The target is signal recognition particle 19 kDa protein from unclassified Candidatus Bathyarchaeota.

Target sequence, possibly a single domain: MMLASNSKSIMPTNRGRIMHKKDKIILWPIYFDAAKTRGQGRRVPKTLAVPSPRIDELKEAVERLGLKYEMLLEASYPKTPWLKTGALLIDRNEKKNDLVKKVAKQLLKLREKFSSK

Starting nanobody, numbered sequentially along the chain: QVQLVESGGGLVQAGGSLRLSCAASGFTEPILYAAWYRQAPGKEREWVAAIIYDDGTTKYADSVKGRFTISRDNAKNTVYLQMNSLKPEDTAVYYCYVLSTRAYWGQGTQVTVSA

Backbone model:
């Protein structure tokens, strides 16, 4: 099992912003999956979704948004515990629904780049 | 040390109610979500309900929607499963599950629903 992080700058500072572990938002690939219903786990409209999104694509989308993240490579969406799709942890700096929309739009941009070839 | 202690299982007649508790202790990292799973004899473990801590979202398996409620008490660091209108097919060992930096499982509590 592996937990990966691209943020080490959160380590203890006394400037009053991040002295304690920050609230996290968890994102699963299924949130963005055009082949799934909302009941199955999708959290965006199909027009903002992509088929079969992968954790590495979510990672790239989050990186392009300039967000700090940690990876939980063995995480599963609760409804499907046997599918180890992974998940991302993002520091909470906005509402989850707003973050989810931003990531969805970035995923679409990534997929349009490759699909136009 | 991380511990998950389930309680509240038992024998109940169909139509009855039970409340399961899962007391979590020893966590140094934030809990990301908690869930209940169940396993009937000779069957695979199946997901029952989950609560995602970052926005309080609750999700339920179709077989328990409207009858079961997952909740938490942050002050007690405890997760609950209120089970109403119990049916014989709800008979199983119920397991608490917590995701933090890794997954943790409780040891299970037996629920038996008699006809």
């Amino acid at each position: 099992m592996m937990l990966a992080s691209n943020s080490k700058s959160i380590m203890p500072t006394n400037r009053g912003r991040i002295m304690h572990k920050k609230d996290k938002i968890i994102l699963w690939p299924i949130y963005f999956d055009a082949a799934k219903t909302r009941g199955q786990g999708r959290r965006v409209p199909k027009t903002l979704a992509v088929p079969s999104p992968r954790i590495d694509e979510l990672k790239e989308a989050v990186e392009r948004l300039g967000l700090k993240y940690e990876m939980l490579l063995e995480a599963s969406y609760p409804k499907t515990p046997w599918l180890k799709t992974g998940a991302l942890l993002i520091d909470r700096n906005e509402k989850k629904n707003d973050l989810v929309k931003k990531v969805a739009k970035q995923l679409l941009k990534l997929r349009e780049k490759f699909s136009s070839k | 040390q991380v511990q998950l202690v389930e309680s509240g299982g038992g024998l109940v007649q169909a139509g009855g109610s039970l409340r399961l508790s899962c007391a979590a202790s020893g966590f140094t990292e934030p809990i990301l979500y908690a869930a209940w799973y169940r396993q009937a004899p000779g069957k695979e473990r199946e997901w029952v309900a989950a609560i995602i801590y970052d926005d309080g979202t609750t999700k339920y398996a179709d077989s328990v929607k409207g009858r079961f409620t997952i909740s938490r008490d942050n002050a007690k660091n405890t997760v609950y499963l209120q089970m109403n209108s119990l049916k014989p097919e709800d008979t199983a060992v119920y397991y608490c599950y917590v995701l933090s930096t890794r997954a943790y499982w409780g040891q299970g509590t037996q629920v038996t629903v008699s006809a």

All structures and binding effects here, however plausible, were computed rather than measured.

## Glu29Asp

For the Glu29Asp variant, the predicted strength of binding stayed about the same. Glu29, in the binder's CDR1, had no stable contact with the target, and neither did the shorter aspartate, which kept the negative charge. The starting design remained the running best.

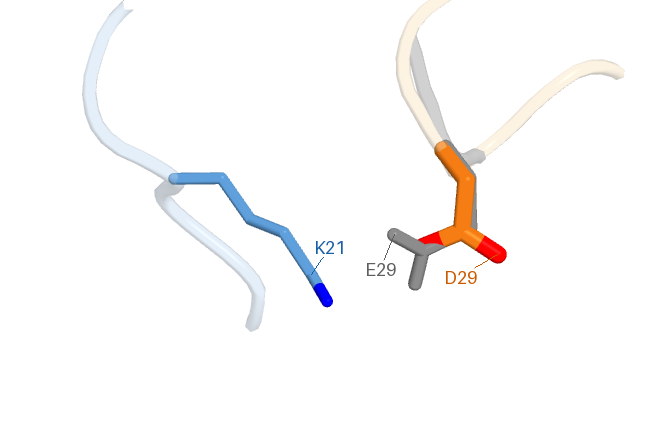
Glu29Asp near target Lys21, with the old binder laid onto the new pose; in the close-ups, old side chains are gray, new ones orange and target residues blue. Only one of the repeated predictions is pictured each time, with dashes for its possible hydrogen bonds; the text counts only contacts that most of the models share.

## Glu29Ile/Leu32Val/Tyr33Trp

In the presence of Glu29Ile/Leu32Val/Tyr33Trp, predicted binding was greatly diminished, and the complex could not be modelled reliably. In the starting CDR1, Leu32 rested against target Leu89, while Tyr33 packed against target Trp28 and Pro78 and hydrogen-bonded to the backbone of target Ser76. Valine has less reach than leucine, and tryptophan is bulkier than tyrosine and lacks its hydroxyl. Either could have disturbed the fit, but the three mutations were not separated.

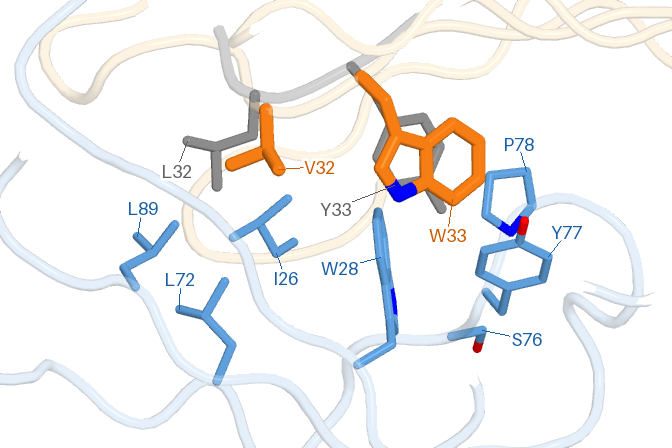
Tyr33Trp and Leu32Val, with target Ile26, Trp28, Ser76, Pro78 and Leu89.

## Ile52Val/Asp55Phe/Leu99Glu

The predicted outcome of Ile52Val/Asp55Phe/Leu99Glu for engagement of the target was a large loss, with no dependable pose. In CDR2, Ile52 had packed against target Trp28, and Asp55 had formed a salt bridge with target Arg43 while lying against target Lys96. Leu99, in CDR3, had only grazed target Ile26, Leu72 and Ala75. The variant trimmed a hydrophobic side chain, removed a charge partner and introduced an acid near nonpolar residues, any of which might have been costly.

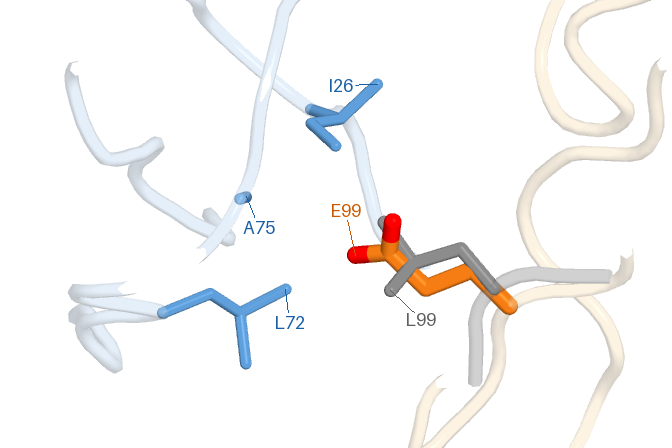
Leu99Glu with target Ile26, Leu72 and Ala75, the variant laid onto the earlier design's pose.

## Glu29Phe/Tyr33Phe/Leu99Glu

For the Glu29Phe/Tyr33Phe/Leu99Glu variant, the computed strength of binding shrank sharply, and its position on the target was uncertain. Phenylalanine kept the ring at binder position 33 but had no hydroxyl to offer the backbone of target Ser76. Glutamate again replaced a leucine with nonpolar neighbours, and position 29 traded a charge for a ring. The loss could not be assigned to any one mutation.

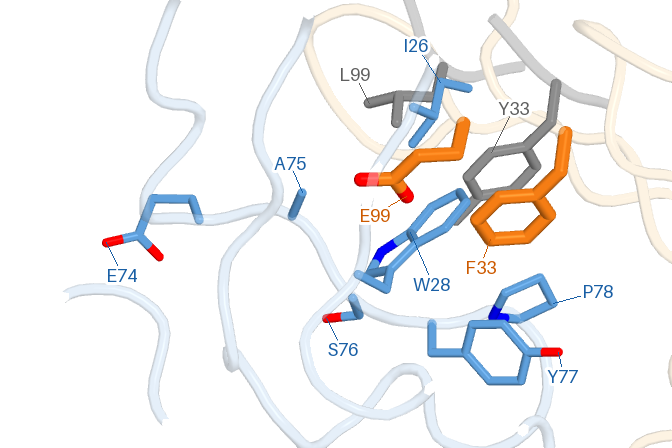
Tyr33Phe and Leu99Glu, with target Ile26, Trp28, Ala75, Ser76 and Pro78.

## Tyr33His

In the presence of Tyr33His, modelled binding appeared much weaker, and no convincing pose emerged. This variant isolated binder position 33. Histidine is aromatic and can form hydrogen bonds, but it is shorter and more polar than tyrosine. It probably could not both cover target Trp28 and Pro78 and reach the backbone of target Ser76.

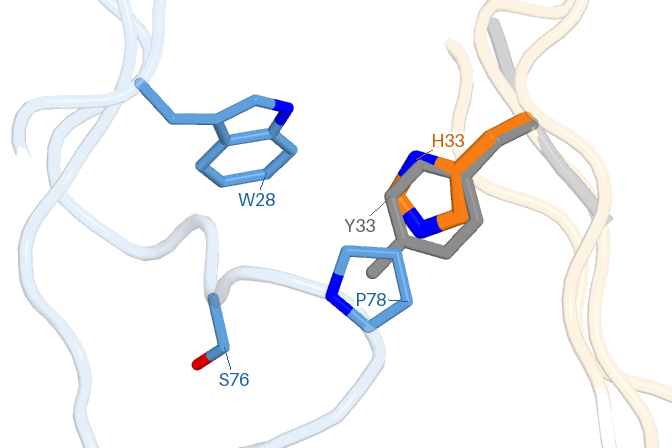
Tyr33His, with target Trp28, Ser76 and Pro78.

## Leu32Ala

The expected outcome of Leu32Ala for target engagement was a loss, though milder than the preceding ones. The binder's Leu32 had packed against Leu89 on a target strand, and the alanine variant could not be placed with confidence. A single methyl group was likely too short to maintain that hydrophobic contact.

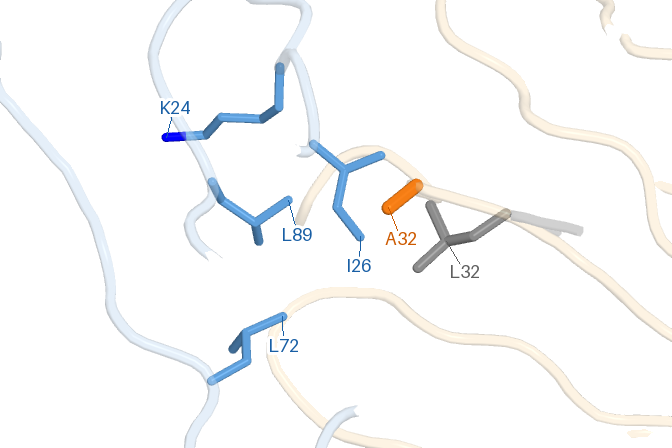
Leu32Ala, with target Lys24, Ile26, Leu72 and Leu89.

## Thr58Ile/Thr101Asn/Arg102Gly

For the Thr58Ile/Thr101Asn/Arg102Gly variant, the predicted strength of binding grew, and it became the running best. Thr101, in CDR3, had packed against target Leu3, a contact that asparagine gave up. Binder positions 58 in CDR2 and 102 in CDR3 had no lasting target contact before or after. The contacts therefore did not explain the gain, and no single mutation could be credited.

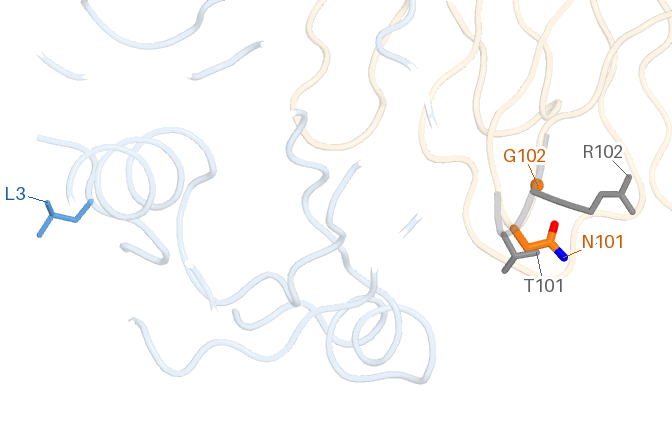
Thr101Asn and Arg102Gly, with target Leu3.

## Thr57Asp

In the presence of Thr57Asp, computed binding to the target appeared enhanced, and the mutation was carried forward. Both the old threonine and the new aspartate, in CDR2, only brushed target Arg43. Opposite charges attract even without close contact, so a second acid near this arginine, alongside the binder's Asp55, may have accounted for the gain.

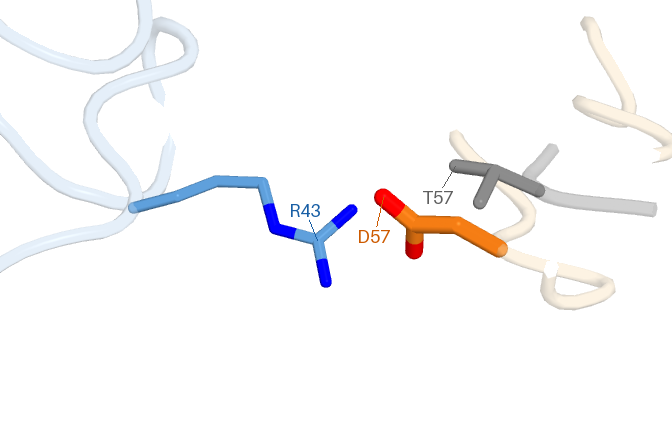
Thr57Asp, with target Arg43.

## Gly56Asp

The predicted outcome of Gly56Asp for engagement of the target was an improvement, making this variant the running best. Neither residue at this CDR2 position made a persistent target contact. The pose shifted, however, and the binder's Leu99 took over from Ile52 in packing against target Trp28.

CDR2 now carried four consecutive aspartates, from 54 to 57. The added charge may have suited the region around target Arg43 and Lys96, or replacing a flexible glycine may have reshaped the loop. Either effect would have been indirect.

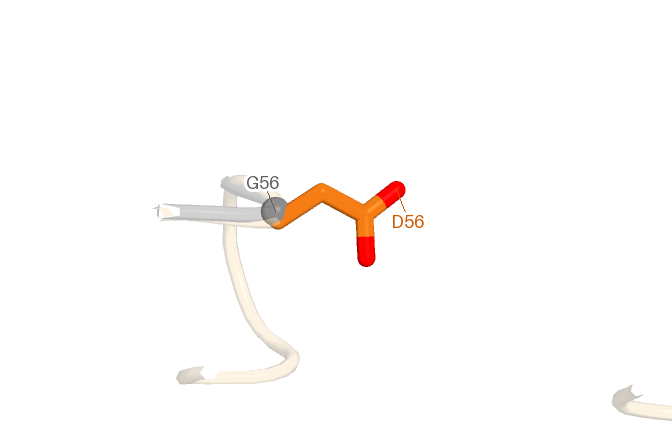
Gly56Asp, with no target residue close enough to be drawn.

## Asp55Trp

For the Asp55Trp variant, the modelled strength of binding fell steeply, leaving no trustworthy pose. The binder's Asp55 had paired with target Arg43 and lain against target Lys96. Tryptophan removed the negative charge and brought a large ring system to the same spot. The neighbouring aspartates apparently could not compensate.

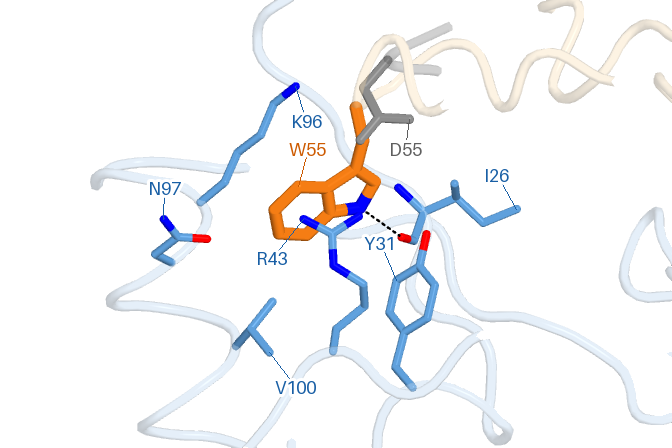
Asp55Trp, with target Ile26, Tyr31, Arg43 and Lys96.

## Ala50Gly

In the presence of Ala50Gly, predicted binding was severely diminished, and the binder's placement became unreliable. Ala50, in CDR2, had packed against target Pro78, a loop residue also contacted by the binder's Tyr33, Tyr37 and Trp47. Deleting this one methyl group may have opened a gap beside the proline, and glycine may also have loosened the binder's backbone.

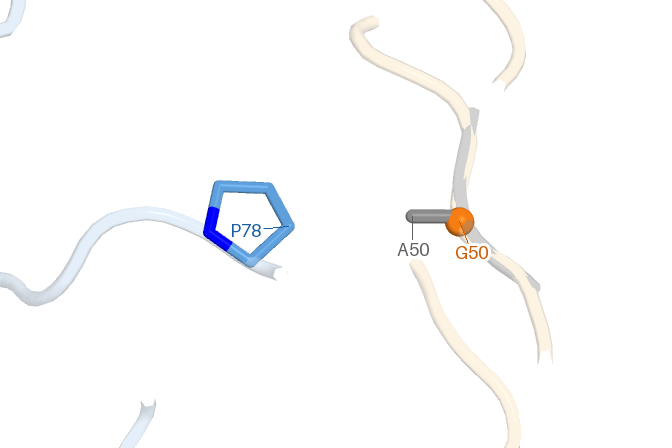
Ala50Gly, with target Pro78.

## Tyr33Lys

The computed outcome of Tyr33Lys for target engagement was a heavy loss, without a well-defined pose. Lysine can donate hydrogen bonds, but it is flexible, charged and has no flat face to lay against target Trp28 and Pro78. Together with the histidine result, this suggested that binder position 33 needed tyrosine's particular combination of ring and hydroxyl.

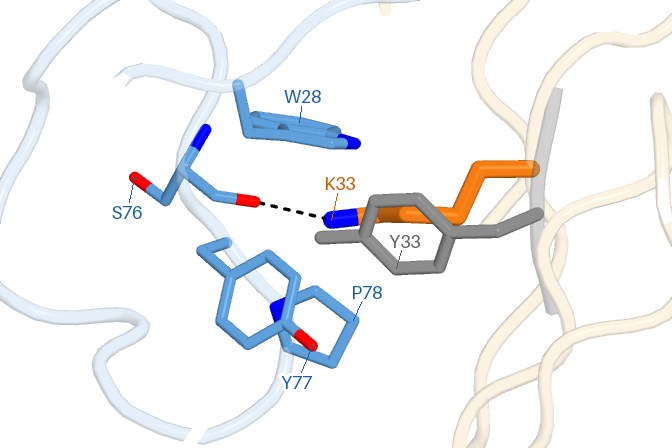
Tyr33Lys, with target Trp28, Ser76, Tyr77 and Pro78.

## Thr28Ser

For the Thr28Ser variant, the expected strength of binding held roughly level, and the running best was unchanged. Neither threonine nor serine at this CDR1 position engaged the target consistently. The mutation kept the hydroxyl and removed a methyl group that seemed to have no role at the interface.

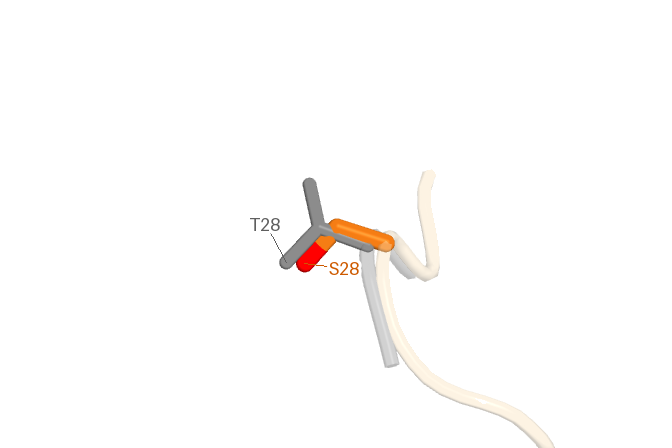
Thr28Ser, with no target residue near enough to be shown.

## Glu29Tyr/Ile52Glu/Asp54Gln

In the presence of Glu29Tyr/Ile52Glu/Asp54Gln, modelled binding appeared far weaker, and no credible pose was found. Asp54, in CDR2, had formed a salt bridge with target Lys96, packed against that lysine and target Ile25, and hydrogen-bonded to the backbone of target Ile26. Its own backbone had bonded to target Arg92. Glutamine, longer and neutral, could not preserve the salt bridge.

The binder's Ile52 had by now only skimmed target Ile26, Trp28, Tyr31, Tyr77 and Lys96, a mostly hydrophobic and aromatic setting that might disfavor glutamate. With position 29 also changed, the individual contributions remained unresolved.

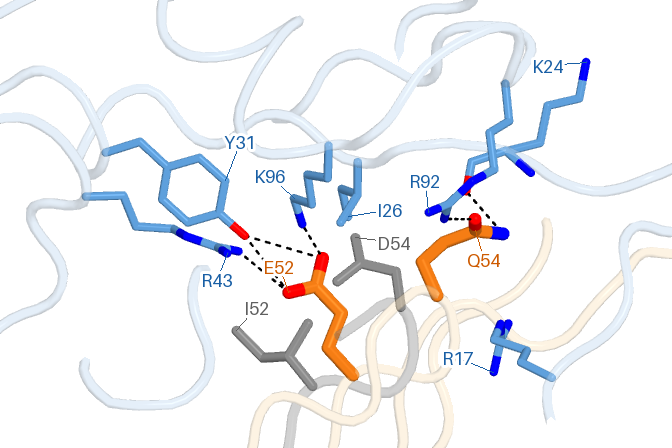
Asp54Gln and Ile52Glu, with target Ile26, Tyr31, Arg43, Arg92 and Lys96.

## Pro30Glu

The predicted outcome of Pro30Glu for engagement of the target was essentially no change, so the running best kept its proline. Pro30, in CDR1, had rested against target Lys22. In a shifted pose, the glutamate packed against target Lys24 and hydrogen-bonded to its backbone, but also came close to the negatively charged target Asp23. Repulsion and the lost proline contact may have offset the new interactions.

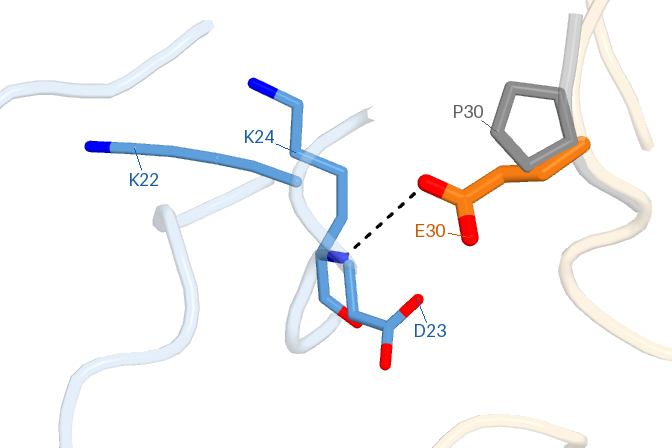
Pro30Glu, with target Lys22, Asp23 and Lys24.

## Asp55Phe

For the Asp55Phe variant, the computed strength of binding dropped markedly, and the pose was again uncertain. Previously tried only in combination, this mutation proved damaging by itself. Like tryptophan, phenylalanine could not form the salt bridge to target Arg43. Since both replacements were large and neutral, the cost of lost charge could not be separated from that of added bulk.

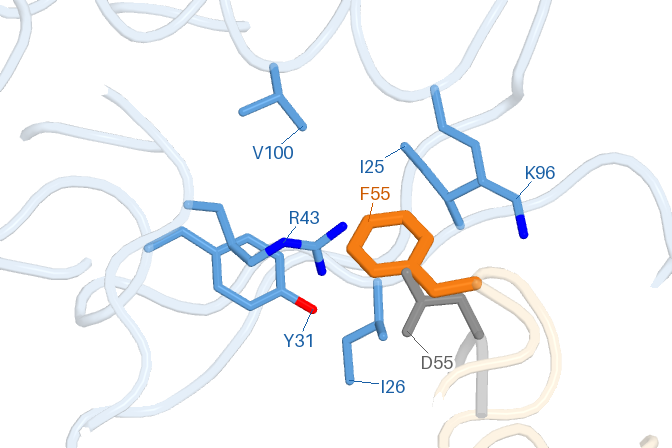
Asp55Phe, with target Ile26, Tyr31, Arg43 and Lys96.

## Tyr33Leu/Asp54Gln/Asp55Trp

In the presence of Tyr33Leu/Asp54Gln/Asp55Trp, predicted binding was drastically reduced, with no reliable model of the complex. The binder lost the ring and hydroxyl that had met target Trp28, Pro78 and Ser76, along with the acids at 54 and 55 that had paired with target Lys96 and Arg43. Asp55Trp alone had already caused a large loss, so this variant revealed little about the other two mutations.

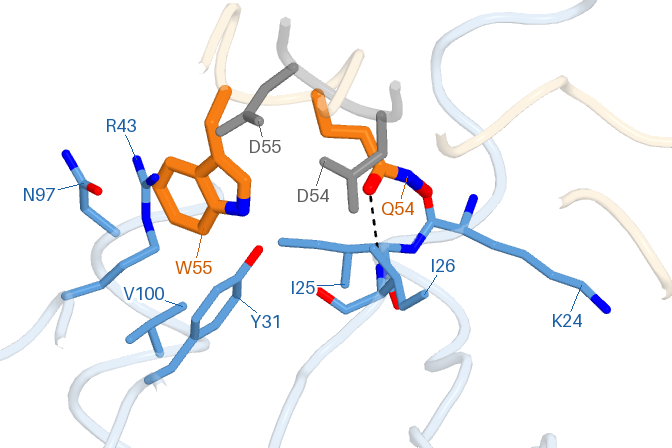
Asp54Gln and Asp55Trp, with target Ile25, Ile26, Tyr31 and Arg43.

## Asp54Ala

The modelled outcome of Asp54Ala for target engagement was a major loss, and the binder could not be positioned with certainty. Alanine could in principle keep the backbone hydrogen bond to target Arg92, but had no carboxylate for target Lys96 or the backbone of target Ile26. Because alanine added no bulk, the loss most likely reflected the missing aspartate interactions.

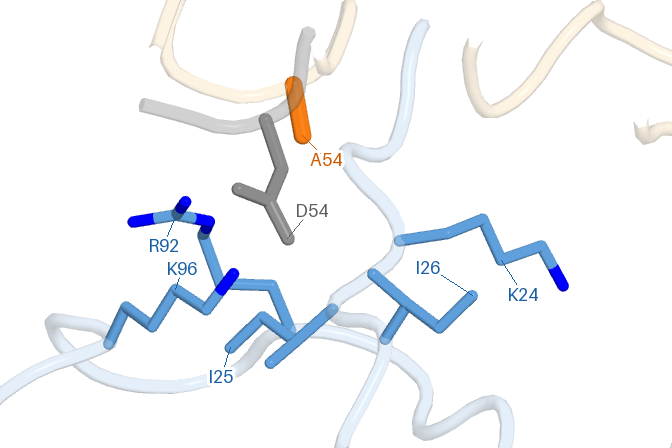
Asp54Ala, with target Lys24, Ile25, Ile26, Arg92 and Lys96.

## The overall best design

The overall best design carried Gly56Asp/Thr57Asp/Thr58Ile/Thr101Asn/Arg102Gly. It was predicted to bind far better than the starting nanobody, although confidence in its interface was only moderate. In this model, the binder's Asp57 formed a salt bridge with target Arg43, and its Leu32 packed against target Ile26 as well as Leu89.

Final sequence: QVQLVESGGGLVQAGGSLRLSCAASGFTEPILYAAWYRQAPGKEREWVAAIIYDDDDIKYADSVKGRFTISRDNAKNTVYLQMNSLKPEDTAVYYCYVLSNGAYWGQGTQVTVSA

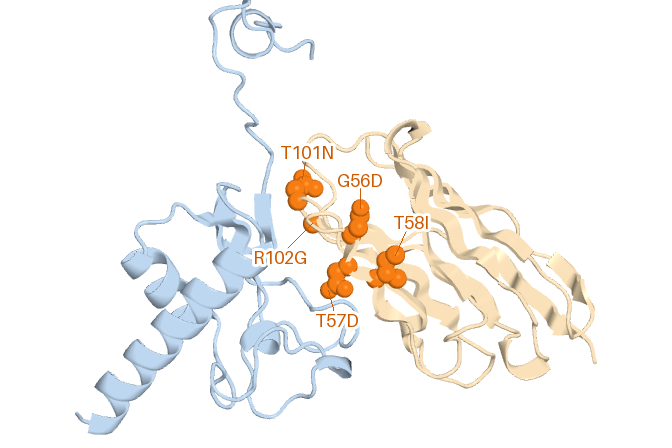
The whole final complex, with the target in pale blue, the binder in pale orange and side chains that differ from the start as orange spheres.

## What the predictions favored

The predictions favored an acidic CDR2 facing the target's basic residues, with Asp54 paired to target Lys96, and Asp55 and Asp57 to target Arg43. A further aspartate at binder position 56 helped without a direct contact.

They also favored close packing around target Pro78 and Trp28. On the binder, this meant tyrosine's ring and hydroxyl at 33 and alanine's methyl at 50, with a full-length leucine at 32 reaching target Ile26 and Leu89. The binder's Leu99 also lay against target Trp28, but was never mutated alone. Framework residues Tyr37 and Trp47 contacted the target's Pro78 to Pro81 stretch and went untested.

The changes to avoid in the binder were replacing Tyr33, removing the acid at 54, placing a bulky aromatic at 55, and shrinking Leu32 or Ala50. Glutamate at 52 or 99 was suspect, though seen only in combinations. Conservative mutations at 28 and 29, and glutamate at 30, made little predicted difference.